Scientist: The target is a DUF721 domain-containing protein, with this sequence: MIPIHDVLPTALAGLLRNAPLTPEKVAFAWRLAVGPATARATTVDLRDGVLHVRGKDAAWCREIERSAAEIRHRLNTSLGASLIRFISVEMQ

The starting minibinder is: MSAKEELIKLYDKAFDIAEASAKKLIAEAKKKGISPKDEELQDAKELIIELAELLLKMAEEVADEKTLKKYRKRVEKIRSLFKKAMA

This is the structural model for those sequences.
């Protein structure tokens, strides 16, 4: 088994944190935090400390909501501490 | 050192990490006999390639054309590593 969170070393998060914040960096951090299947089924937009997640599949949306605290922690590690205050999930 | 030079050093290190991660993933898949068609292996490959593409896109904002040519080659090398190993 090759767990997605073990593919890239933790040192990468520190390096990426210093790169400029862009929508592409946010999308990548999202994919890293939730995995490719969930990322393919969602879109994300970061505004005013809130990550707005839109999903087409109720099961993925429920999973994201269930794991929101862990996901937010992973994202803030990758993007910068305290950048994301809240994850808002909506069905499209 | 300028802000641009700091970012280029950051991107160089991140490309090194991406390439090393690709080689490690390939070696581990070979050692464990994981099929090239394995979904988790394919997802891990795509994550590494996406990182390389992100680095190139971010570099376009600050790097000169010589550096961008270097980074394009680094992306292609990473893609080639996977193509050769998983063909």
């Amino acid at each position: 088994m090759i767990p997605i969170h073990d593919v890239l070393p933790t040192a990468l998060a520190g390096l990426l944190r210093n790169a400029p914040l862009t929508p592409e960096k946010v999308a990548f951090a999202w994919r890293l935090a939730v995995g490719p299947a969930t990322a393919r089924a969602t879109t994300v937009d970061l505004r005013d400390g809130v990550l707005h997640v839109r999903g087409k599949d109720a099961a993925w949306c429920r999973e994201i909501e269930r794991s929101a605290a862990e996901i937010r922690h992973r994202l803030n590690t990758s993007l910068g501490a305290s950048l994301i205050r809240f994850i808002s999930v909506e069905m499209q | 050192m300028s802000a641009k030079e700091e970012l280029i050093k950051l991107y160089d290190k991140a490309f090194d990490i991406a390439e090393a991660s690709a080689k490690k993933l390939i070696a581990e898949a070979k050692k464990k006999g994981i099929s090239p068609k394995d979904e988790e292996l394919q997802d891990a490959k795509e994550l590494i390639i996406e990182l390389a593409e992100l680095l190139l896109k971010m570099a376009e904002e600050v790097a000169d054309e010589k550096t961008l040519k270097k980074y394009r080659k680094r992306v292609e090398k990473i893609r080639s590593l996977f193509k050769k190993a998983m063909a």

Colleague: Nothing here comes from a binding experiment; both the structures and the outcomes are computed predictions.

Scientist: The first mutant is L54R. In the binder's second helix, L54 lies against the target's E24, K25 and F28. What does arginine do there?

Colleague: It ranks far lower than the starting design, which remains the reference. No reliable bound arrangement emerges, so there are no new contacts to read. Although the target's E24 offers an opposite charge, leucine probably suits the greasy surface formed by F28 and the carbon stems of E24 and K25.

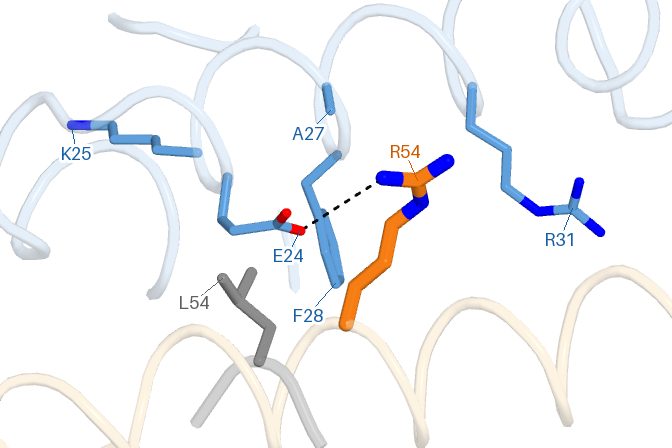
L54R beside target residues E24, K25 and F28, with the old side chain in gray, the new one in orange and the target's residues in blue. Here and below, any dashes link polar atoms that lie close in one sampled model; a bond that most other predictions lack is treated as absent in the text.

Scientist: What about E46K/E50P? Both binder glutamates form salt bridges with the target's R31, and E50 also rests against its F28.

Colleague: The pair is expected to reduce affinity sharply, and the binder cannot be placed with confidence. Lysine puts a positive charge near R31, while proline removes the other acid and tends to disrupt a helix. Either could be responsible.

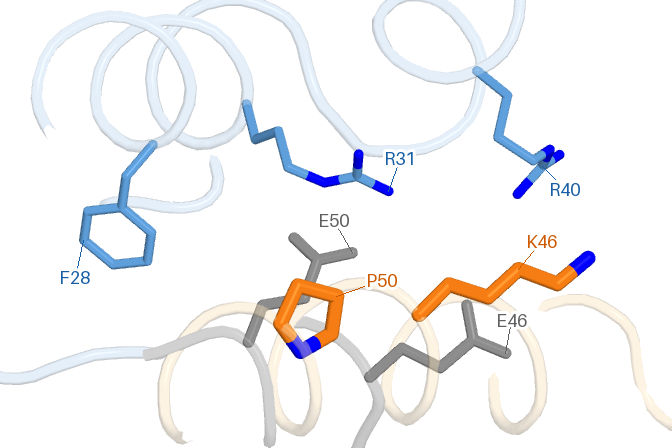
E46K/E50P with target residues F28, R31 and R40.

Scientist: Next is Y11F/L47W. Y11, in the binder's first helix, only grazes the target's A19 and P20. L47, in the second, sits among the target's I4, V7, L8, F28, R31 and L32.

Colleague: This mutant ranks lower. F11 meets the target's L15, while W47 keeps I4, R31 and L32 but trades V7, L8 and F28 for G35 and P36. The binder shifts, gaining some contacts and losing others, including that between its I17 and the target's L12. Tryptophan may be too bulky for the leucine's site, though the edit at position 11 could contribute.

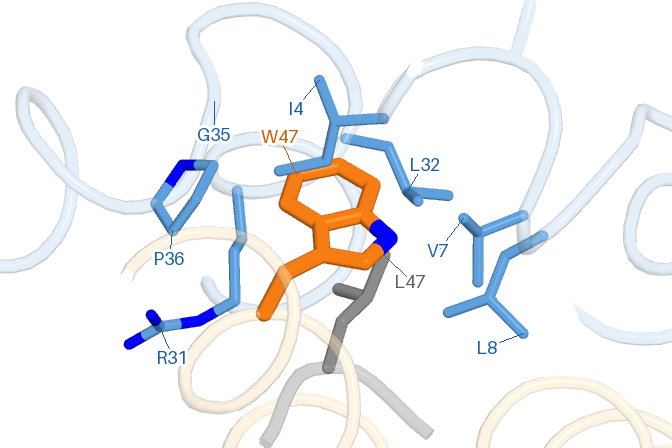
L47W among target residues I4, V7, L8, R31, L32, G35 and P36.

Scientist: And I17K/L51V? The binder's I17 touches the target's P9 and L12, and its L51 touches the target's L8, L12 and F28.

Colleague: Predicted affinity falls steeply, with no dependable model of the complex. These two positions cover a hydrophobic patch from different helices. Lysine brings a charge to it and valine shortens the reach, so both plausibly weaken the packing.

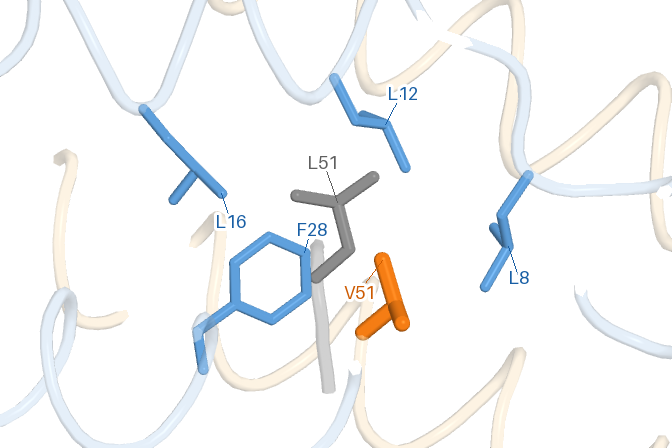
L51V with target residues L8, L12, L16 and F28.

Scientist: How does A44E fare? That alanine in the binder's second helix contacts the target's V7.

Colleague: It ranks far below the reference, and how it would dock is uncertain. The likely problem is that a spot suited to a methyl group has neither the room for glutamate nor a partner for its charge.

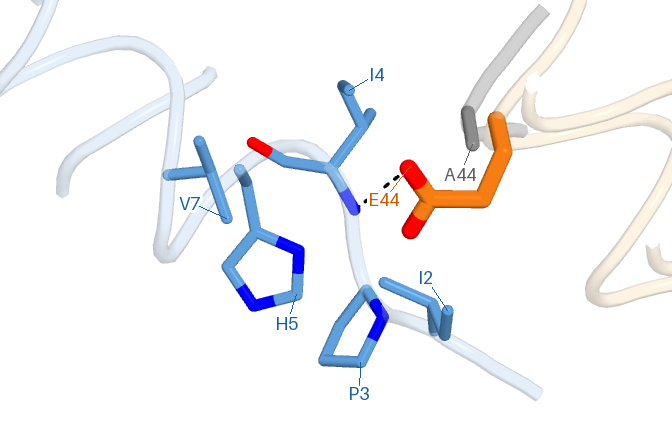
A44E near target residues I2, I4 and V7.

Scientist: Farther along that helix comes M58Q. The methionine leans on the target's A19.

Colleague: This edit is expected to enhance affinity, and the mutant becomes the reference. Q58 lies against the target's P20 and T22, making hydrogen bonds to T22 and to the backbone of P20. Glutamine has roughly methionine's reach, but its amide can pair with the polar groups of this target loop, which probably explains the gain.

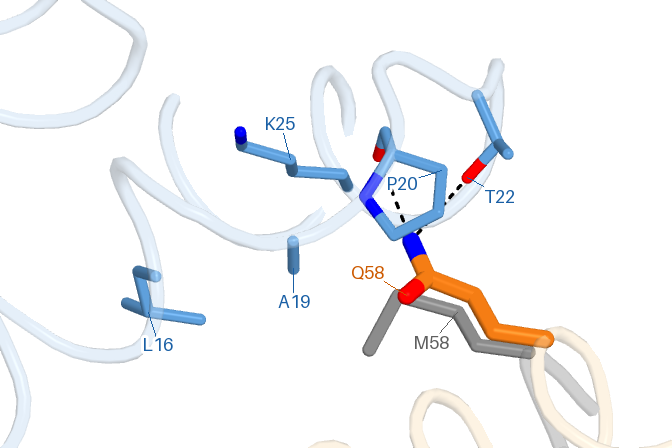
M58Q with target residues A19, P20 and T22.

Scientist: With Q58 carried forward, what does L10F/E39N do? The binder's L10 contacts the target's L15, N18 and A19, and its E39 has a salt bridge to the target's R40.

Colleague: It ranks much lower and yields no trustworthy complex. The phenylalanine ring might crowd the first helix's contact surface, and asparagine gives up the charge that pairs with R40. Their effects cannot be separated here.

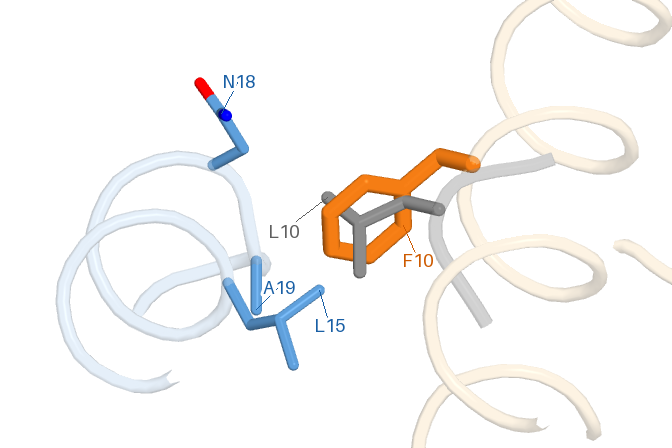
L10F beside target residues L15, N18 and A19.

Scientist: Then L54W/Q58I. The binder's L54 still rests on the target's E24, K25 and F28, and Q58 has its hydrogen bonds to the target's P20 and T22.

Colleague: Together they are expected to reduce affinity greatly, and the binder's placement is unresolved. An isoleucine side chain cannot make those hydrogen bonds, and tryptophan needs much more space than leucine. Both are plausible costs.

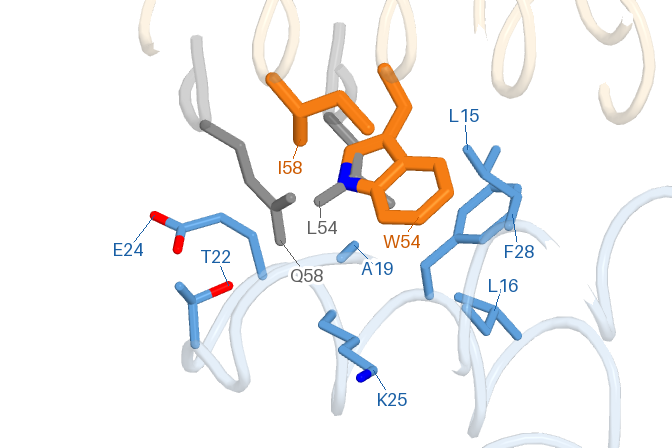
L54W/Q58I with target residues A19, T22, E24, K25 and F28.

Scientist: What about I34V/E40V? I34, in a binder loop, touches the target's I2, and E40, in the second helix, touches the target's M1.

Colleague: The ranking is essentially unchanged, so the reference stays. V40 still meets M1, whereas V34 has no persistent contact with the target. This suggests that neither the loop contact nor the charge at position 40 is essential, although opposing effects could cancel.

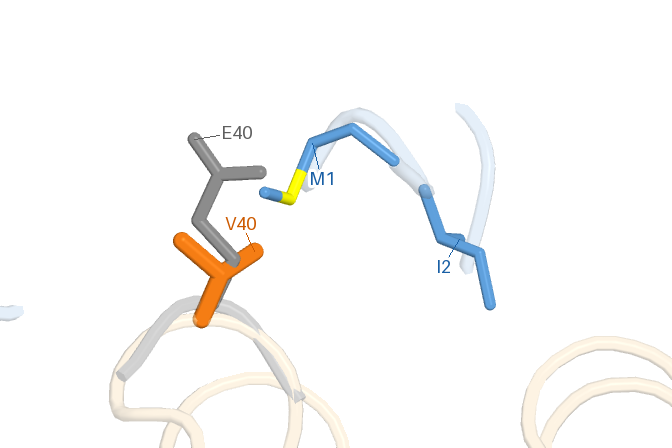
E40V beside target residues M1 and I2.

Scientist: Now Y11M alone. In the reference, this binder tyrosine just brushes the target's P20.

Colleague: The mutant ranks far lower, with no convincing bound structure. So slight a contact does not explain the drop. The ring might support the binder's own fold, but that is a guess.

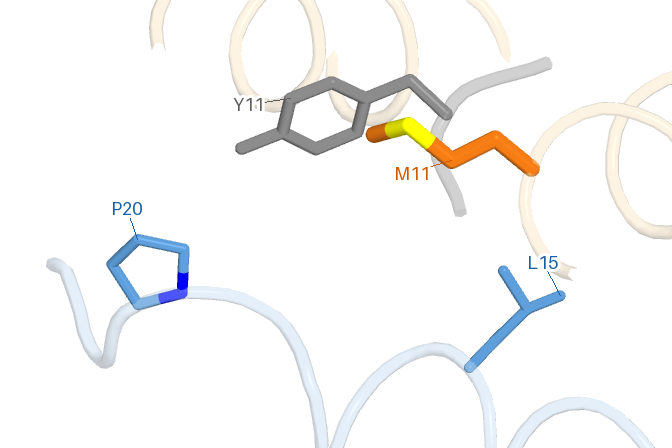
Y11M with target residues L15 and P20.

Scientist: How about L25I/L54W? L25, in the binder's first helix, contacts the target's I2, and L54 sits on the target's E24, K25 and F28.

Colleague: A large loss of affinity is predicted. I25 keeps its contact with I2, and W54 holds K25 and F28 while exchanging E24 for the target's L16. Elsewhere, the binder's D43, L47 and E50 lose their contacts with the target's R40, V7 and F28, respectively. Tryptophan may be unseating the second helix. Both mutants containing it fare poorly, but neither isolates it.

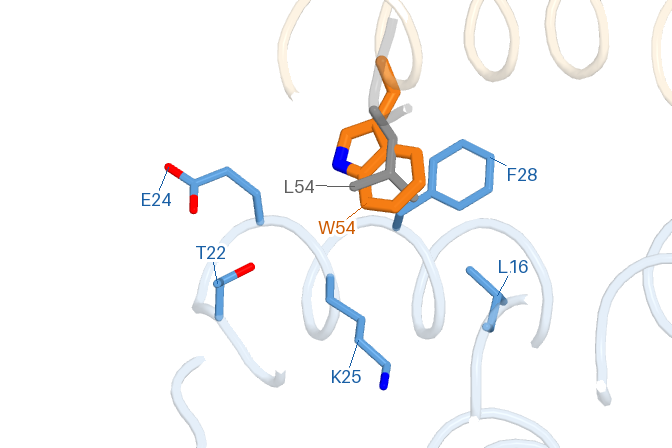
L54W among target residues L16, E24, K25 and F28.

Scientist: Next, L7F/D43L. The binder's L7 lies on the target's P20. Its D43 touches the target's P36 and forms a salt bridge with R40.

Colleague: This ranks far beneath the reference, and the prediction settles on no clear binding mode. Leucine cannot replace the charge pairing, and phenylalanine may fit poorly against P20, but the blame cannot be assigned to one edit.

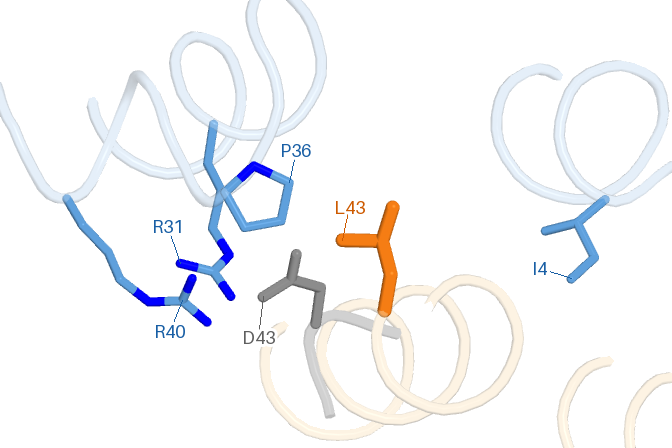
D43L with target residues R31, P36 and R40.

Scientist: What does L51F do by itself? That binder leucine nestles against the target's L8, L12 and F28.

Colleague: It is expected to reduce affinity substantially. F51 keeps those neighbors and adds the target's L15. However, the binder's K13 loses L15, and its Q58 no longer fits closely against the target's P20 and T22. The larger ring seems to gain local contact at the expense of the surrounding fit.

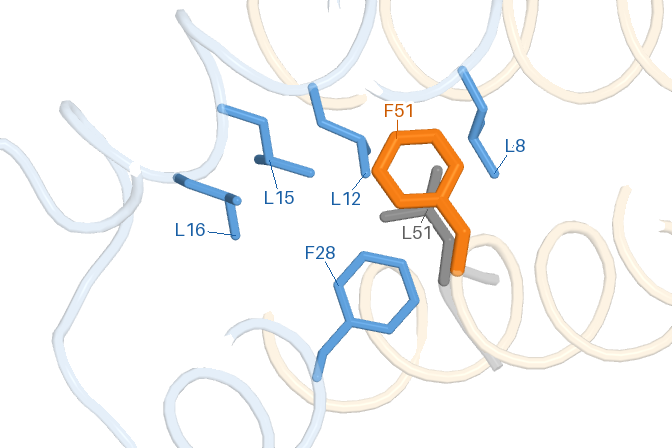
L51F among target residues L8, L12, L15 and F28.

Scientist: And D43H, replacing the binder aspartate that meets the target's P36 and R40?

Colleague: It ranks much lower. H43 touches the target's G35 and P36 and hydrogen-bonds to the backbone of R31, but the R40 salt bridge is gone. The binder's K24 gains a hydrogen bond to the backbone of the target's D6, and its L25 reaches the target's V7. Meanwhile, the binder's A44 loses V7, and its L47 loses V7 and L8. The aspartate's salt bridge may help hold the second helix in register, which would also fit the mutant containing D43L.

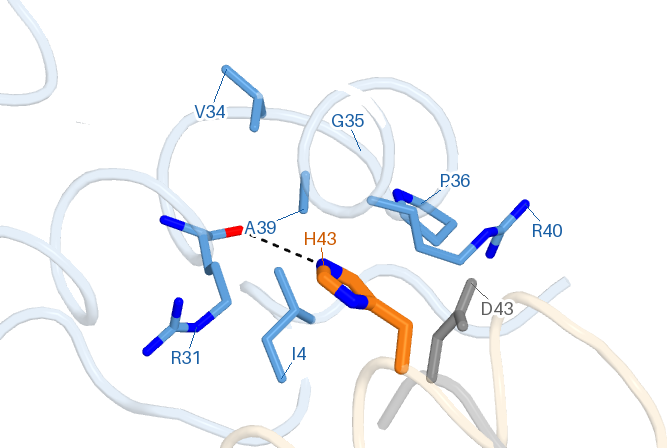
D43H near target residues R31, G35, P36 and R40.

Scientist: What happens with E6R/A14I, both in the binder's first helix? E6 has no lasting target contact, and A14 only skims the target's L12 and L15.

Colleague: This mutant ranks higher and becomes the reference, keeping Q58. I14 now sits against L12 and L15, while R6 still makes no regular contact. The binder's K57 also regains the salt bridge with the target's E24 seen in the starting design. Isoleucine probably fills hydrophobic space that alanine leaves open, but an indirect contribution from R6 cannot be excluded.

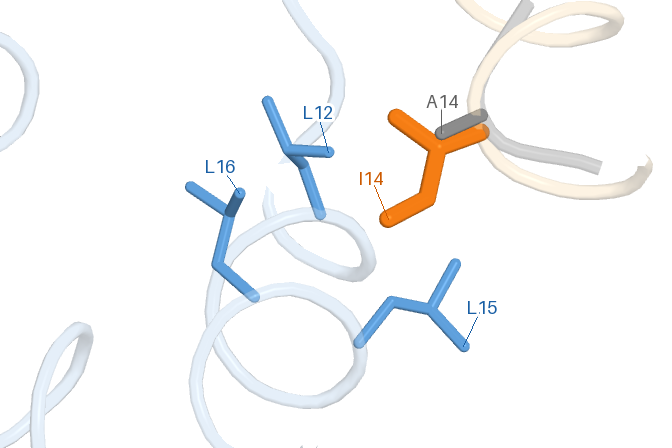
A14I with target residues L12, L15 and L16.

Scientist: On that reference, how does K24I/L51F fare? The binder's K24 has no consistent target contact, and its L51 meets the target's L8, L12 and F28.

Colleague: It is expected to reduce affinity by a wide margin, so neither edit is kept. I24 reaches the target's I4, and F51 contacts L12, L15, L16 and F28 but leaves L8. Other contacts appear, yet the binder's L10 loses the target's L15 and A19, and its I14 loses the target's L12. This resembles L51F alone, suggesting again that the ring disturbs nearby packing, though K24I may play a part.

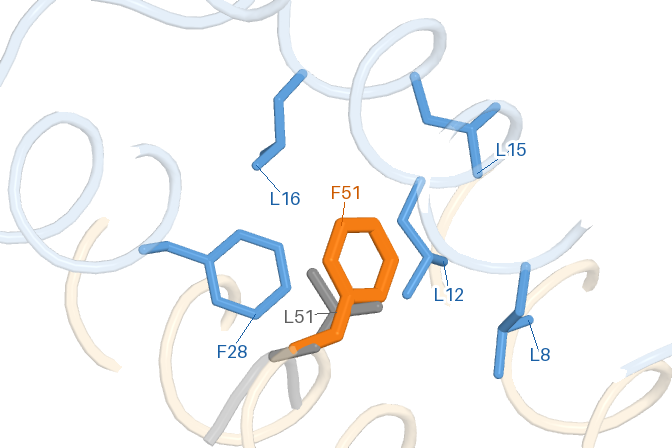
L51F with target residues L8, L12, L15, L16 and F28.

Scientist: Which design ranks highest overall?

Colleague: The one carrying E6R/A14I/M58Q. It ranks far higher than the start, and its interface is predicted with confidence. Its sequence is: MSAKERLIKLYDKIFDIAEASAKKLIAEAKKKGISPKDEELQDAKELIIELAELLLKQAEEVADEKTLKKYRKRVEKIRSLFKKAMA

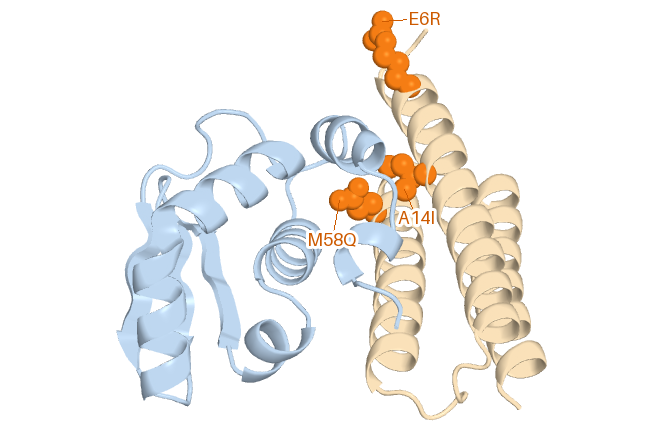
The whole final complex, with the target in pale blue, the binder in pale orange and the side chains of E6R/A14I/M58Q as orange spheres.

Scientist: So what does this target want from a binder?

Colleague: The predictions favor two helices with a closely fitted aliphatic face. On the binder's second helix, A44, L47, I48, L51 and L54 cover the target surface around V7, L8, L12 and F28. On the first, L7, L10, I14 and I17 meet the target's P9, L12, L15 and the stretch from N18 to P20. Position 14 accommodates isoleucine, favored together with R6, while position 44 does much better with alanine than with glutamate.

Around that core, the predictions favor matched polar groups: binder acids at 39 and 43 for the target's R40, an acid at 50 for its R31, lysine at 57 for its E24, and glutamine at 58 for its P20 backbone and T22. Binder positions 34 and 40 look more tolerant.

They disfavor charges in the hydrophobic face, phenylalanine at 51, histidine at 43 and methionine in place of Y11. Mutants with tryptophan at 47 or 54, phenylalanine at 7 or 10, or proline at 50 also rank lower, though always alongside another edit. Added bulk looks most promising where a small side chain falls short of the target, and least where a leucine already fits.